Changing a nanobody against the UPF0235 protein ACD_30C00047G0016

The target is the bacterial UPF0235 protein ACD_30C00047G0016.

Target sequence: MKISVSAKPKSKKEFIKKLKDFSYSVAVKEEAKEGRANEAVIKALSEYFNIPKSEIKIVTGLSFKQKIIELPLTEKEIKEIEDSKILQPRLIP

Starting nanobody, numbered sequentially along the chain: EVQLVESGGGLVQPGGSLRLSCAASGFTFSDFAMYWVRQAPGKGLEWVATINRNGNKKYYVDSVKGRFTISRDNAKKSLYLQMNSLRAEDTAVYYCARLDIILGPYAEFDEDDIYRGQGTLVTVSS

Predicted complex (target, then binder):
């Protein structure tokens, strides 16, 4: 299915932040240059959702912060993965 | 916009019980996992409990397992913490929280990454 991603290149801190159902902000340290930030966004989503990078497709927004990305997952699967990741948050002082 | 308002704190003797409530507004409550965190005097924030969006998965810090129960009512946009068998070390300000940052197998966040209310004080003392 398709998700909405707001990419934040050149970030001090790498994270994935949920904005609402099926909408995320993805911060990466890489620059928005020559596809480096796009590759880092795909890698972050691959690691978070535990899916191969090759199955993650940027459908629109290759050159923009706001992207539509196709995942090899259903809505139910995305929700189940999110629920499995909310176990014990680490509080960093 | 996002508002979280905790209530139900107070003074209680060891072994006693309290029920904390949190009223949420300004966001679609049922879209988010919710958390209780606490801050003991002079200490940093400690995670206490987590509940997923529909309430069927609940997680607790080891020190409160079997004593505390997190629950939610999505129709009322409300989060709860039932605290039983309270101990002096449970003394803290308790916060209802929404934590949106997801990183690897565990969420990592600091105080700037937390949506929380004013907190409600729980004092456990003889």

All structures and binding outcomes here come from prediction, not measurement.

The first mutant is D31E/F32W, in CDR1. Binder D31 makes a backbone hydrogen bond to target K18 and lies against the like-charged D21, while binder F32 only grazes target K18, L19 and K20. Computed binding goes up, and this becomes the working design. E31 keeps the old contacts, W32 rests on target K18 and L19, and binder I102 gains target I16, K18 and Y24, although three hydrogen bonds disappear elsewhere. Fuller packing may explain the gain, but neither change is tested alone.

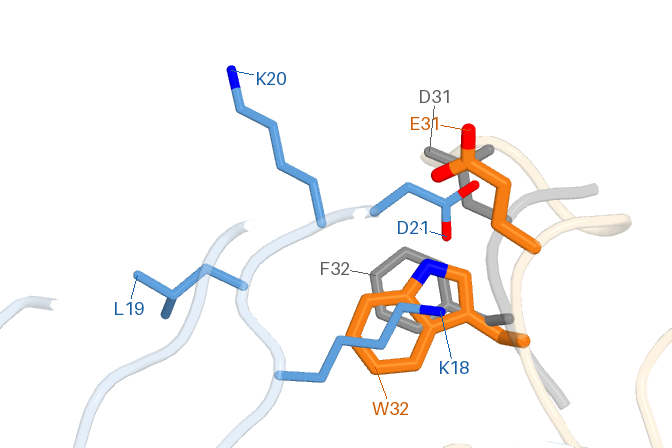
D31E/F32W beside target K18, L19, K20 and D21, with old side chains gray, new ones orange and target residues blue. These views use one predicted model apiece and draw its polar contacts as dashes; the text follows the consensus of the predictions, so the two can differ.

L103F changes a CDR3 leucine that pairs its backbone with target I16 and lies against I16 and Y48. The mutant is a better predicted binder and is carried forward. Phenylalanine preserves these contacts and also reaches target E47, though that small addition may not be the whole explanation.

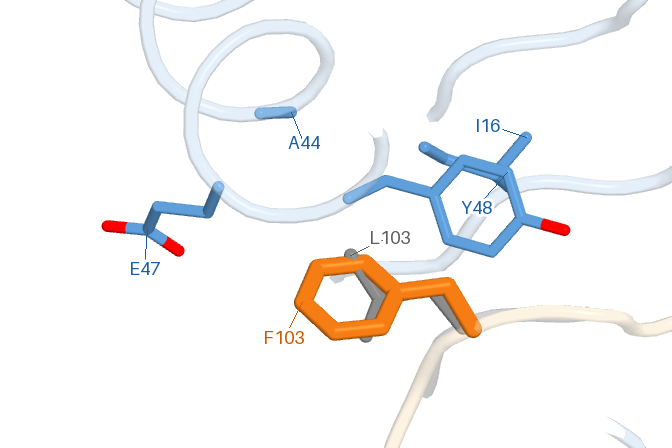
L103F with target I16, A44, E47 and Y48.

D100K/D113W replaces two CDR3 aspartates. Binder D100 pairs its backbone with target K18, and D113 has no steady partner. Computed binding falls sharply, so both aspartates stay. K100 merely brushes target K17 and K18, W113 meets target F15, and packing on target P89 and L91 is reduced. A lysine placed beside two target lysines may disrupt the backbone pairing, though the tryptophan could also be responsible.

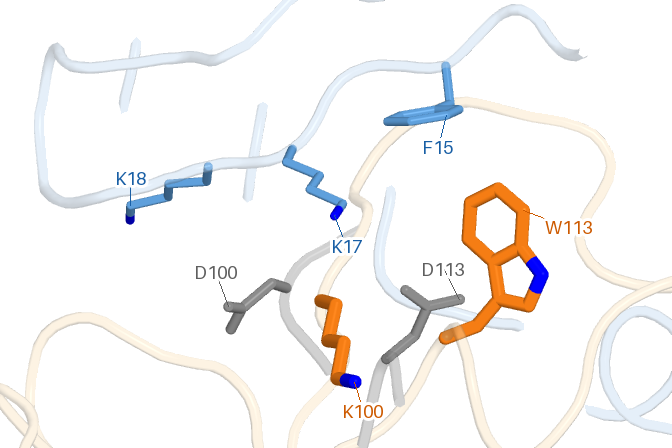
D100K/D113W with target F15, K17 and K18.

In I101F, the CDR3 isoleucine resting on target K17 becomes aromatic. This is a far poorer predicted binder and is dropped. The ring lies on target F15 instead, and neighbouring binder I102 loses its packing against target I16. The larger side chain probably unsettles the loop's fit along this strand.

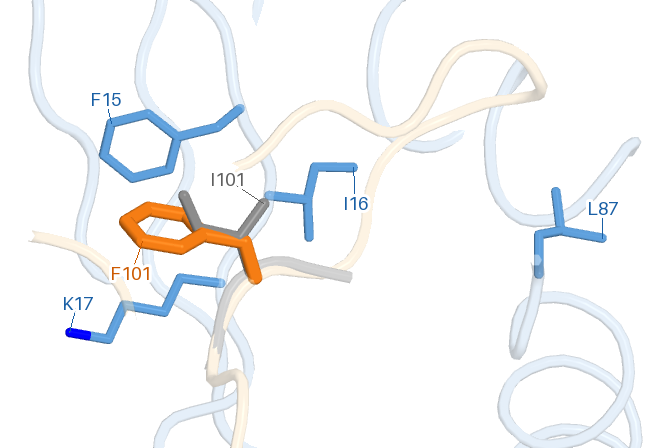
I101F with target F15, I16, K17 and L87.

Y35F/A107T alters a CDR1 tyrosine lying on target P89 and a CDR3 alanine that skims target R90 and I92. Computed binding is about the same, and neither change is kept. F35 still covers the proline, and T107 hardly reaches the arginine. The ring at position 35 seems sufficient here without its hydroxyl.

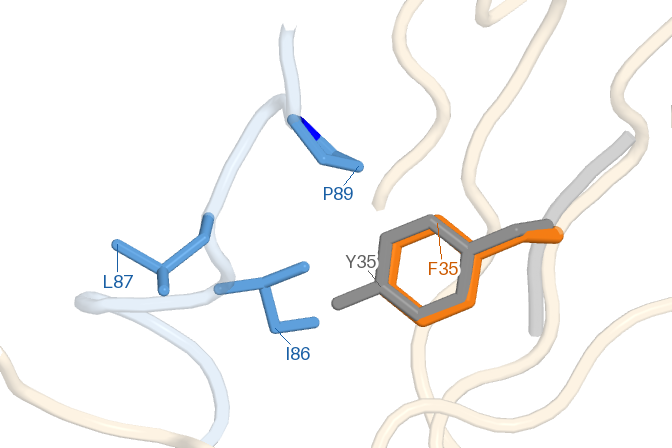
Y35F with target I86, L87 and P89.

Next comes T50R/I102P. Binder T50, in CDR2, touches target I86, while I102, in CDR3, pairs its backbone with target I16 and nestles among I16, K18, Y24 and Y48. Computed binding goes down, and the working design stands. The nanobody shifts on the target, with R50 bonding to the backbone of target D83 and P102 lying on target F15 and K17. Proline has no amide hydrogen to donate, which plausibly breaks the pairing, but the arginine may contribute too.

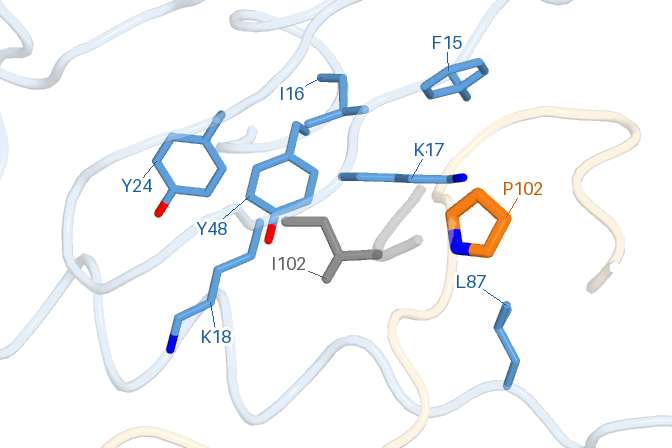
I102P with target F15 to K18, Y24, Y48 and L87.

D110T removes a CDR3 charge that has no lasting contact with the target. Computed binding holds level, so the change is not adopted. Threonine finds no partner either, which probably explains the indifference.

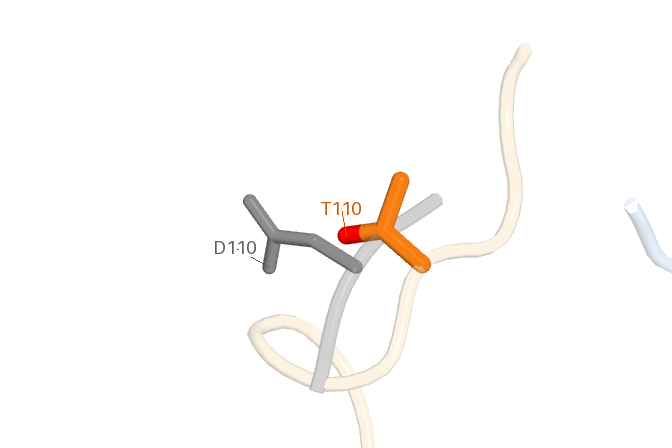
D110T, with no target residue near enough to draw.

Y106L replaces a CDR3 tyrosine that leans on target L87. The mutant is neither a better nor a poorer predicted binder, and tyrosine stays. Leucine makes the same contact, suggesting that this hydrophobic patch does not require a ring.

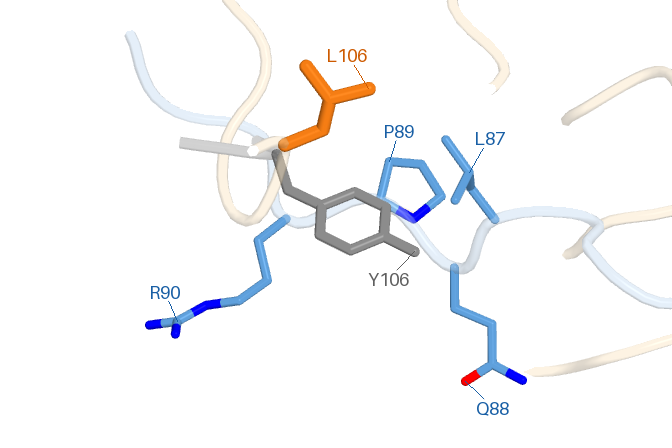
Y106L with target L87, Q88, P89 and R90.

F103A/A107G trims two CDR3 side chains. Binder F103 pairs its backbone with target I16 and touches I16, E47 and Y48, while A107 grazes target R90 and I92. Computed binding hardly moves, and the mutant is set aside. A103 keeps all but the E47 contact, and G107 has no steady partner. Binder E108 and D110 gain salt bridges to target R90 and K13, respectively. Either these compensate, or the backbone at 103 matters more than its ring.

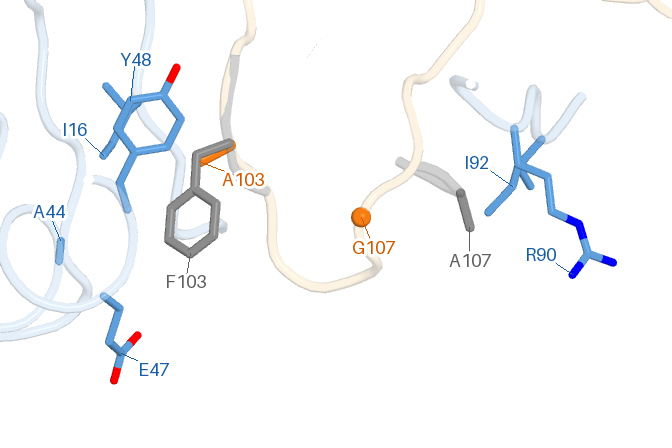
F103A/A107G with target I16, E47, Y48, R90 and I92.

D110T/I114F combines the earlier change at unpartnered D110 with one at CDR3 residue I114, which touches target L91. The result is a better predicted binder and the new working design. F114 spans target P89 and L91, T110 brushes target L91 to P93, and framework V37 loses contact with target L91. Because D110T alone made no difference, the gain probably depends on I114F, alone or together with the threonine.

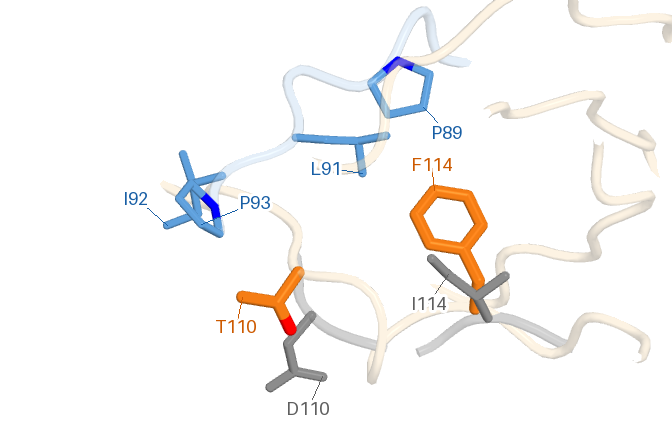
D110T/I114F with target P89, L91, I92 and P93.

F109V acts on the same region. Binder F109, in CDR3, lies on target L87 and P89 and forms backbone hydrogen bonds with R90 and I92. Computed binding rises, and valine is kept. V109 retains those bonds and now sits against target P89 and L91, while binder A107 adds a backbone bond to target R90. A beta-branched residue favors an extended chain, which may help the loop pair with the target's tail.

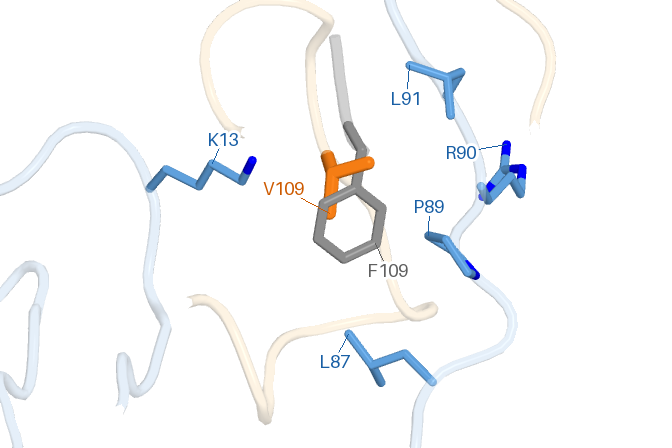
F109V with target K13, L87, P89, R90 and L91.

F103G removes the side chain that touches target I16, E47 and Y48. Computed binding is essentially unchanged, and phenylalanine remains in the working design. Glycine loses the packing but preserves the backbone bond to target I16, while several CDR1 and CDR2 contacts rearrange. The main chain appears to supply the essential interaction at this position.

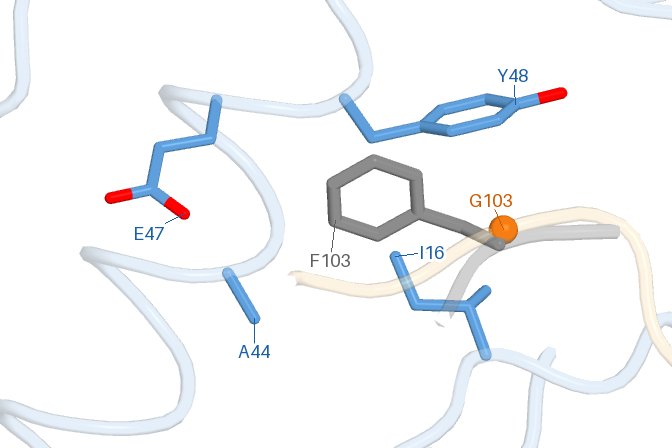
F103G with target I16, A44, E47 and Y48.

G104S adds a small side chain to the next CDR3 residue, which lightly touches target E14 and F15. This mutant is a better predicted binder and takes over as the working design. Serine itself only grazes target E14. Elsewhere, binder Y35 replaces T50 in bonding to the backbone of target L87, and binder E31 regains contact with target D21. These contacts do not clearly explain the gain, although replacing glycine may restrain the loop.

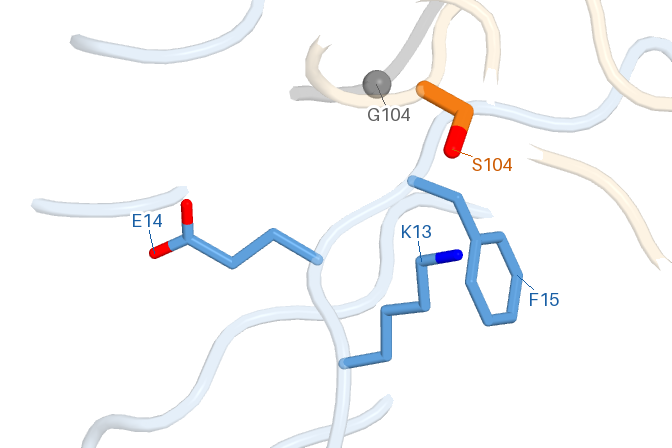
G104S with target K13, E14 and F15.

R53T replaces a CDR2 arginine that forms salt bridges with target D21, E82 and D83, but also sits near the positive K18 and against K79. Computed binding stays about where it was, and arginine is retained. T53 hydrogen bonds to target D83, which binder N52 now touches as well. The salt bridges may be worth little overall once nearby repulsion and the cost of shedding water are counted.

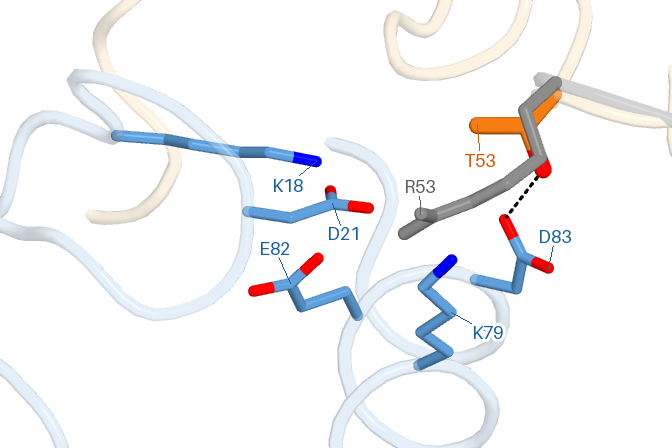
R53T with target K18, D21, K79, E82 and D83.

F114V shrinks the CDR3 residue covering target P89 and L91. It gives a comparable predicted binder and is not taken up. Valine scarcely reaches target L91, but framework V37 and W47 now contact that leucine. Neighbouring hydrophobic residues can apparently make up for the missing ring.

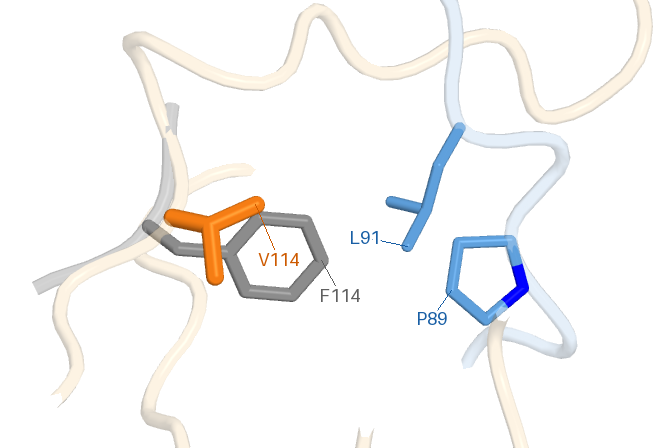
F114V with target P89 and L91.

F103L restores the starting leucine where phenylalanine now touches target I16 and Y48 and pairs its backbone with I16. Computed binding drops steeply, so phenylalanine stays. L103 loses the backbone bond and only skims target Y48 and I86. Leucine held that bond earlier, as did alanine and glycine, so its loss is the likely cause. The changes accumulated in CDR3 may have altered how leucine is accommodated.

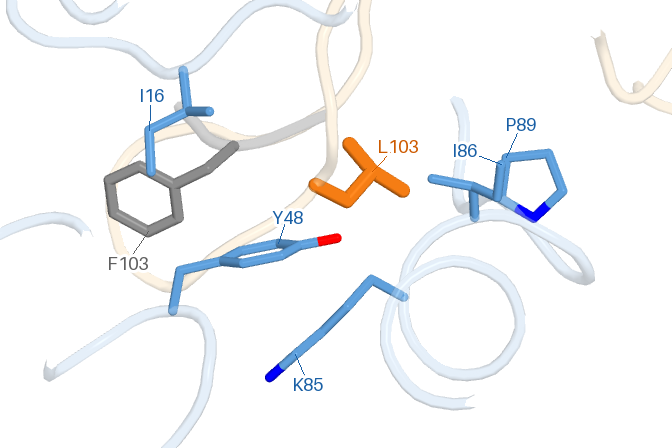
F103L with target I16, Y48, K85, I86 and P89.

Y59H/E108I changes a CDR2 tyrosine resting on target Q88 and a CDR3 glutamate resting on target I92. There is no real difference in computed binding, and neither is carried forward. H59 touches target I86 and Q88, and I108 keeps target I92. CDR2 gains hydrogen bonds as CDR1 loses some packing, so the effects may balance.

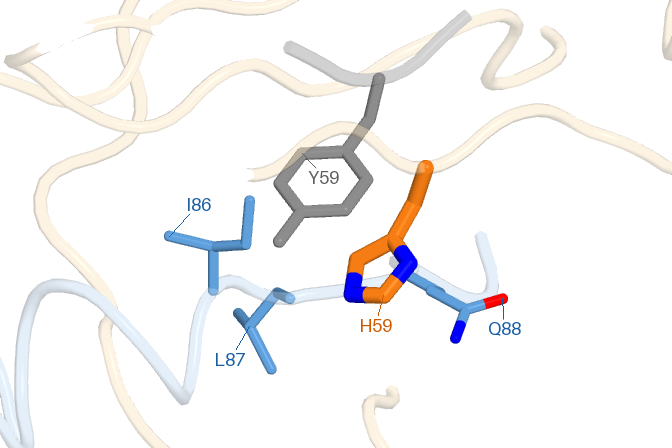
Y59H with target I86, L87 and Q88.

N54D/I101R introduces two charges. Binder N54, in CDR2, has no steady contact, while I101 lies on target K17. The mutant is a much poorer predicted binder and is discarded. D54 remains unpartnered, R101 moves to target F15, and binder A33 and T50 lose their packing on target I86. Phenylalanine at 101 made the same move, which points to departure from target K17, here perhaps through charge repulsion. A cost from N54D cannot be excluded.

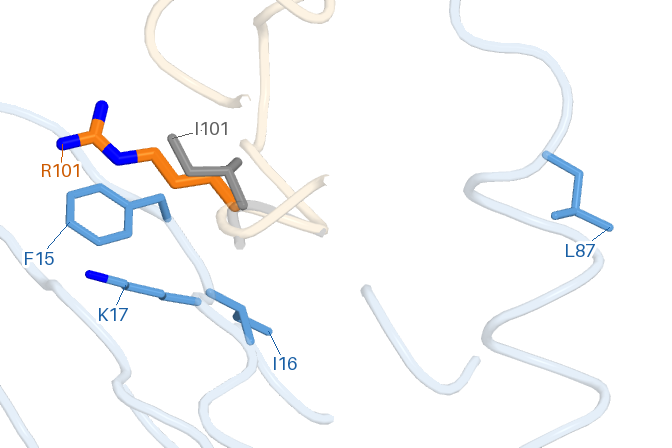
I101R with target F15, I16, K17 and L87.

I102F enlarges the CDR3 residue that pairs with the backbone of target I16 and fits among I16, K18, Y24 and Y48. Computed binding goes down by a wide margin, and isoleucine stays. F102 keeps the backbone bond but gives up packing on target I16 and reaches E82 and I86, while binder L99 loses target P89. The ring is probably too bulky for this site, so its new contacts come at the expense of fit.

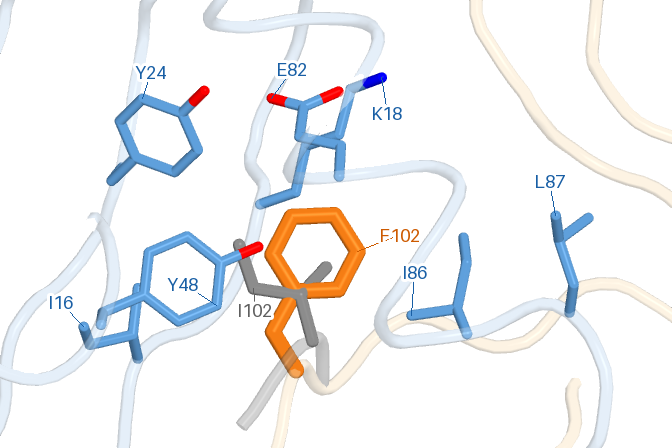
I102F with target I16, K18, Y24, Y48, E82 and I86.

The best design overall carries D31E/F32W/L103F/G104S/F109V/D110T/I114F. It is a far better predicted binder than the starting nanobody, and its interface is modelled with confidence.

Final sequence: EVQLVESGGGLVQPGGSLRLSCAASGFTFSEWAMYWVRQAPGKGLEWVATINRNGNKKYYVDSVKGRFTISRDNAKKSLYLQMNSLRAEDTAVYYCARLDIIFSPYAEVTEDDFYRGQGTLVTVSS

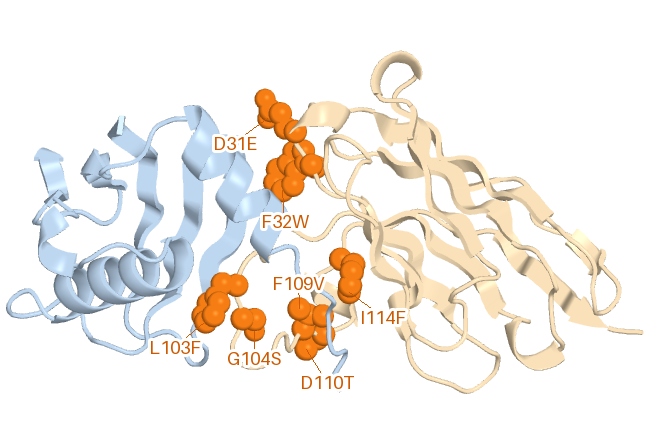
The final complex, with the target pale blue, the binder pale orange and side chains that differ from the start as orange spheres.

The predictions favor a binder whose CDR3 pairs backbone to backbone with two parts of this target. The first is the strand from target I16 to K18, held by binder positions 100 to 103, with W32 packing alongside. Isoleucine is preferred at both 101 and 102, and aspartate is the safer choice at 100. Position 103 accepts phenylalanine or a very small residue in the settings tried, apparently provided its backbone bond survives.

The second is the target's tail, from I86 to I92. Here the predictions favor valine over phenylalanine at binder 109, backbone bonds from 107 and 109, and hydrophobic cover for target P89 and L91 from binder positions 35, 45, 47, 99 and 114. Between the two paired stretches, serine is preferred to glycine at 104. Binder positions 53, 59, 106, 108 and 110 tolerate the replacements tried, and even the salt bridges of R53 appear dispensable.

For predicted binding, the changes to avoid are phenylalanine at 101 or 102 and a return to leucine at 103 in the finished loop. Positive charge at 100 or 101 and proline at 102 also look unfavorable, although each was tested only alongside another change.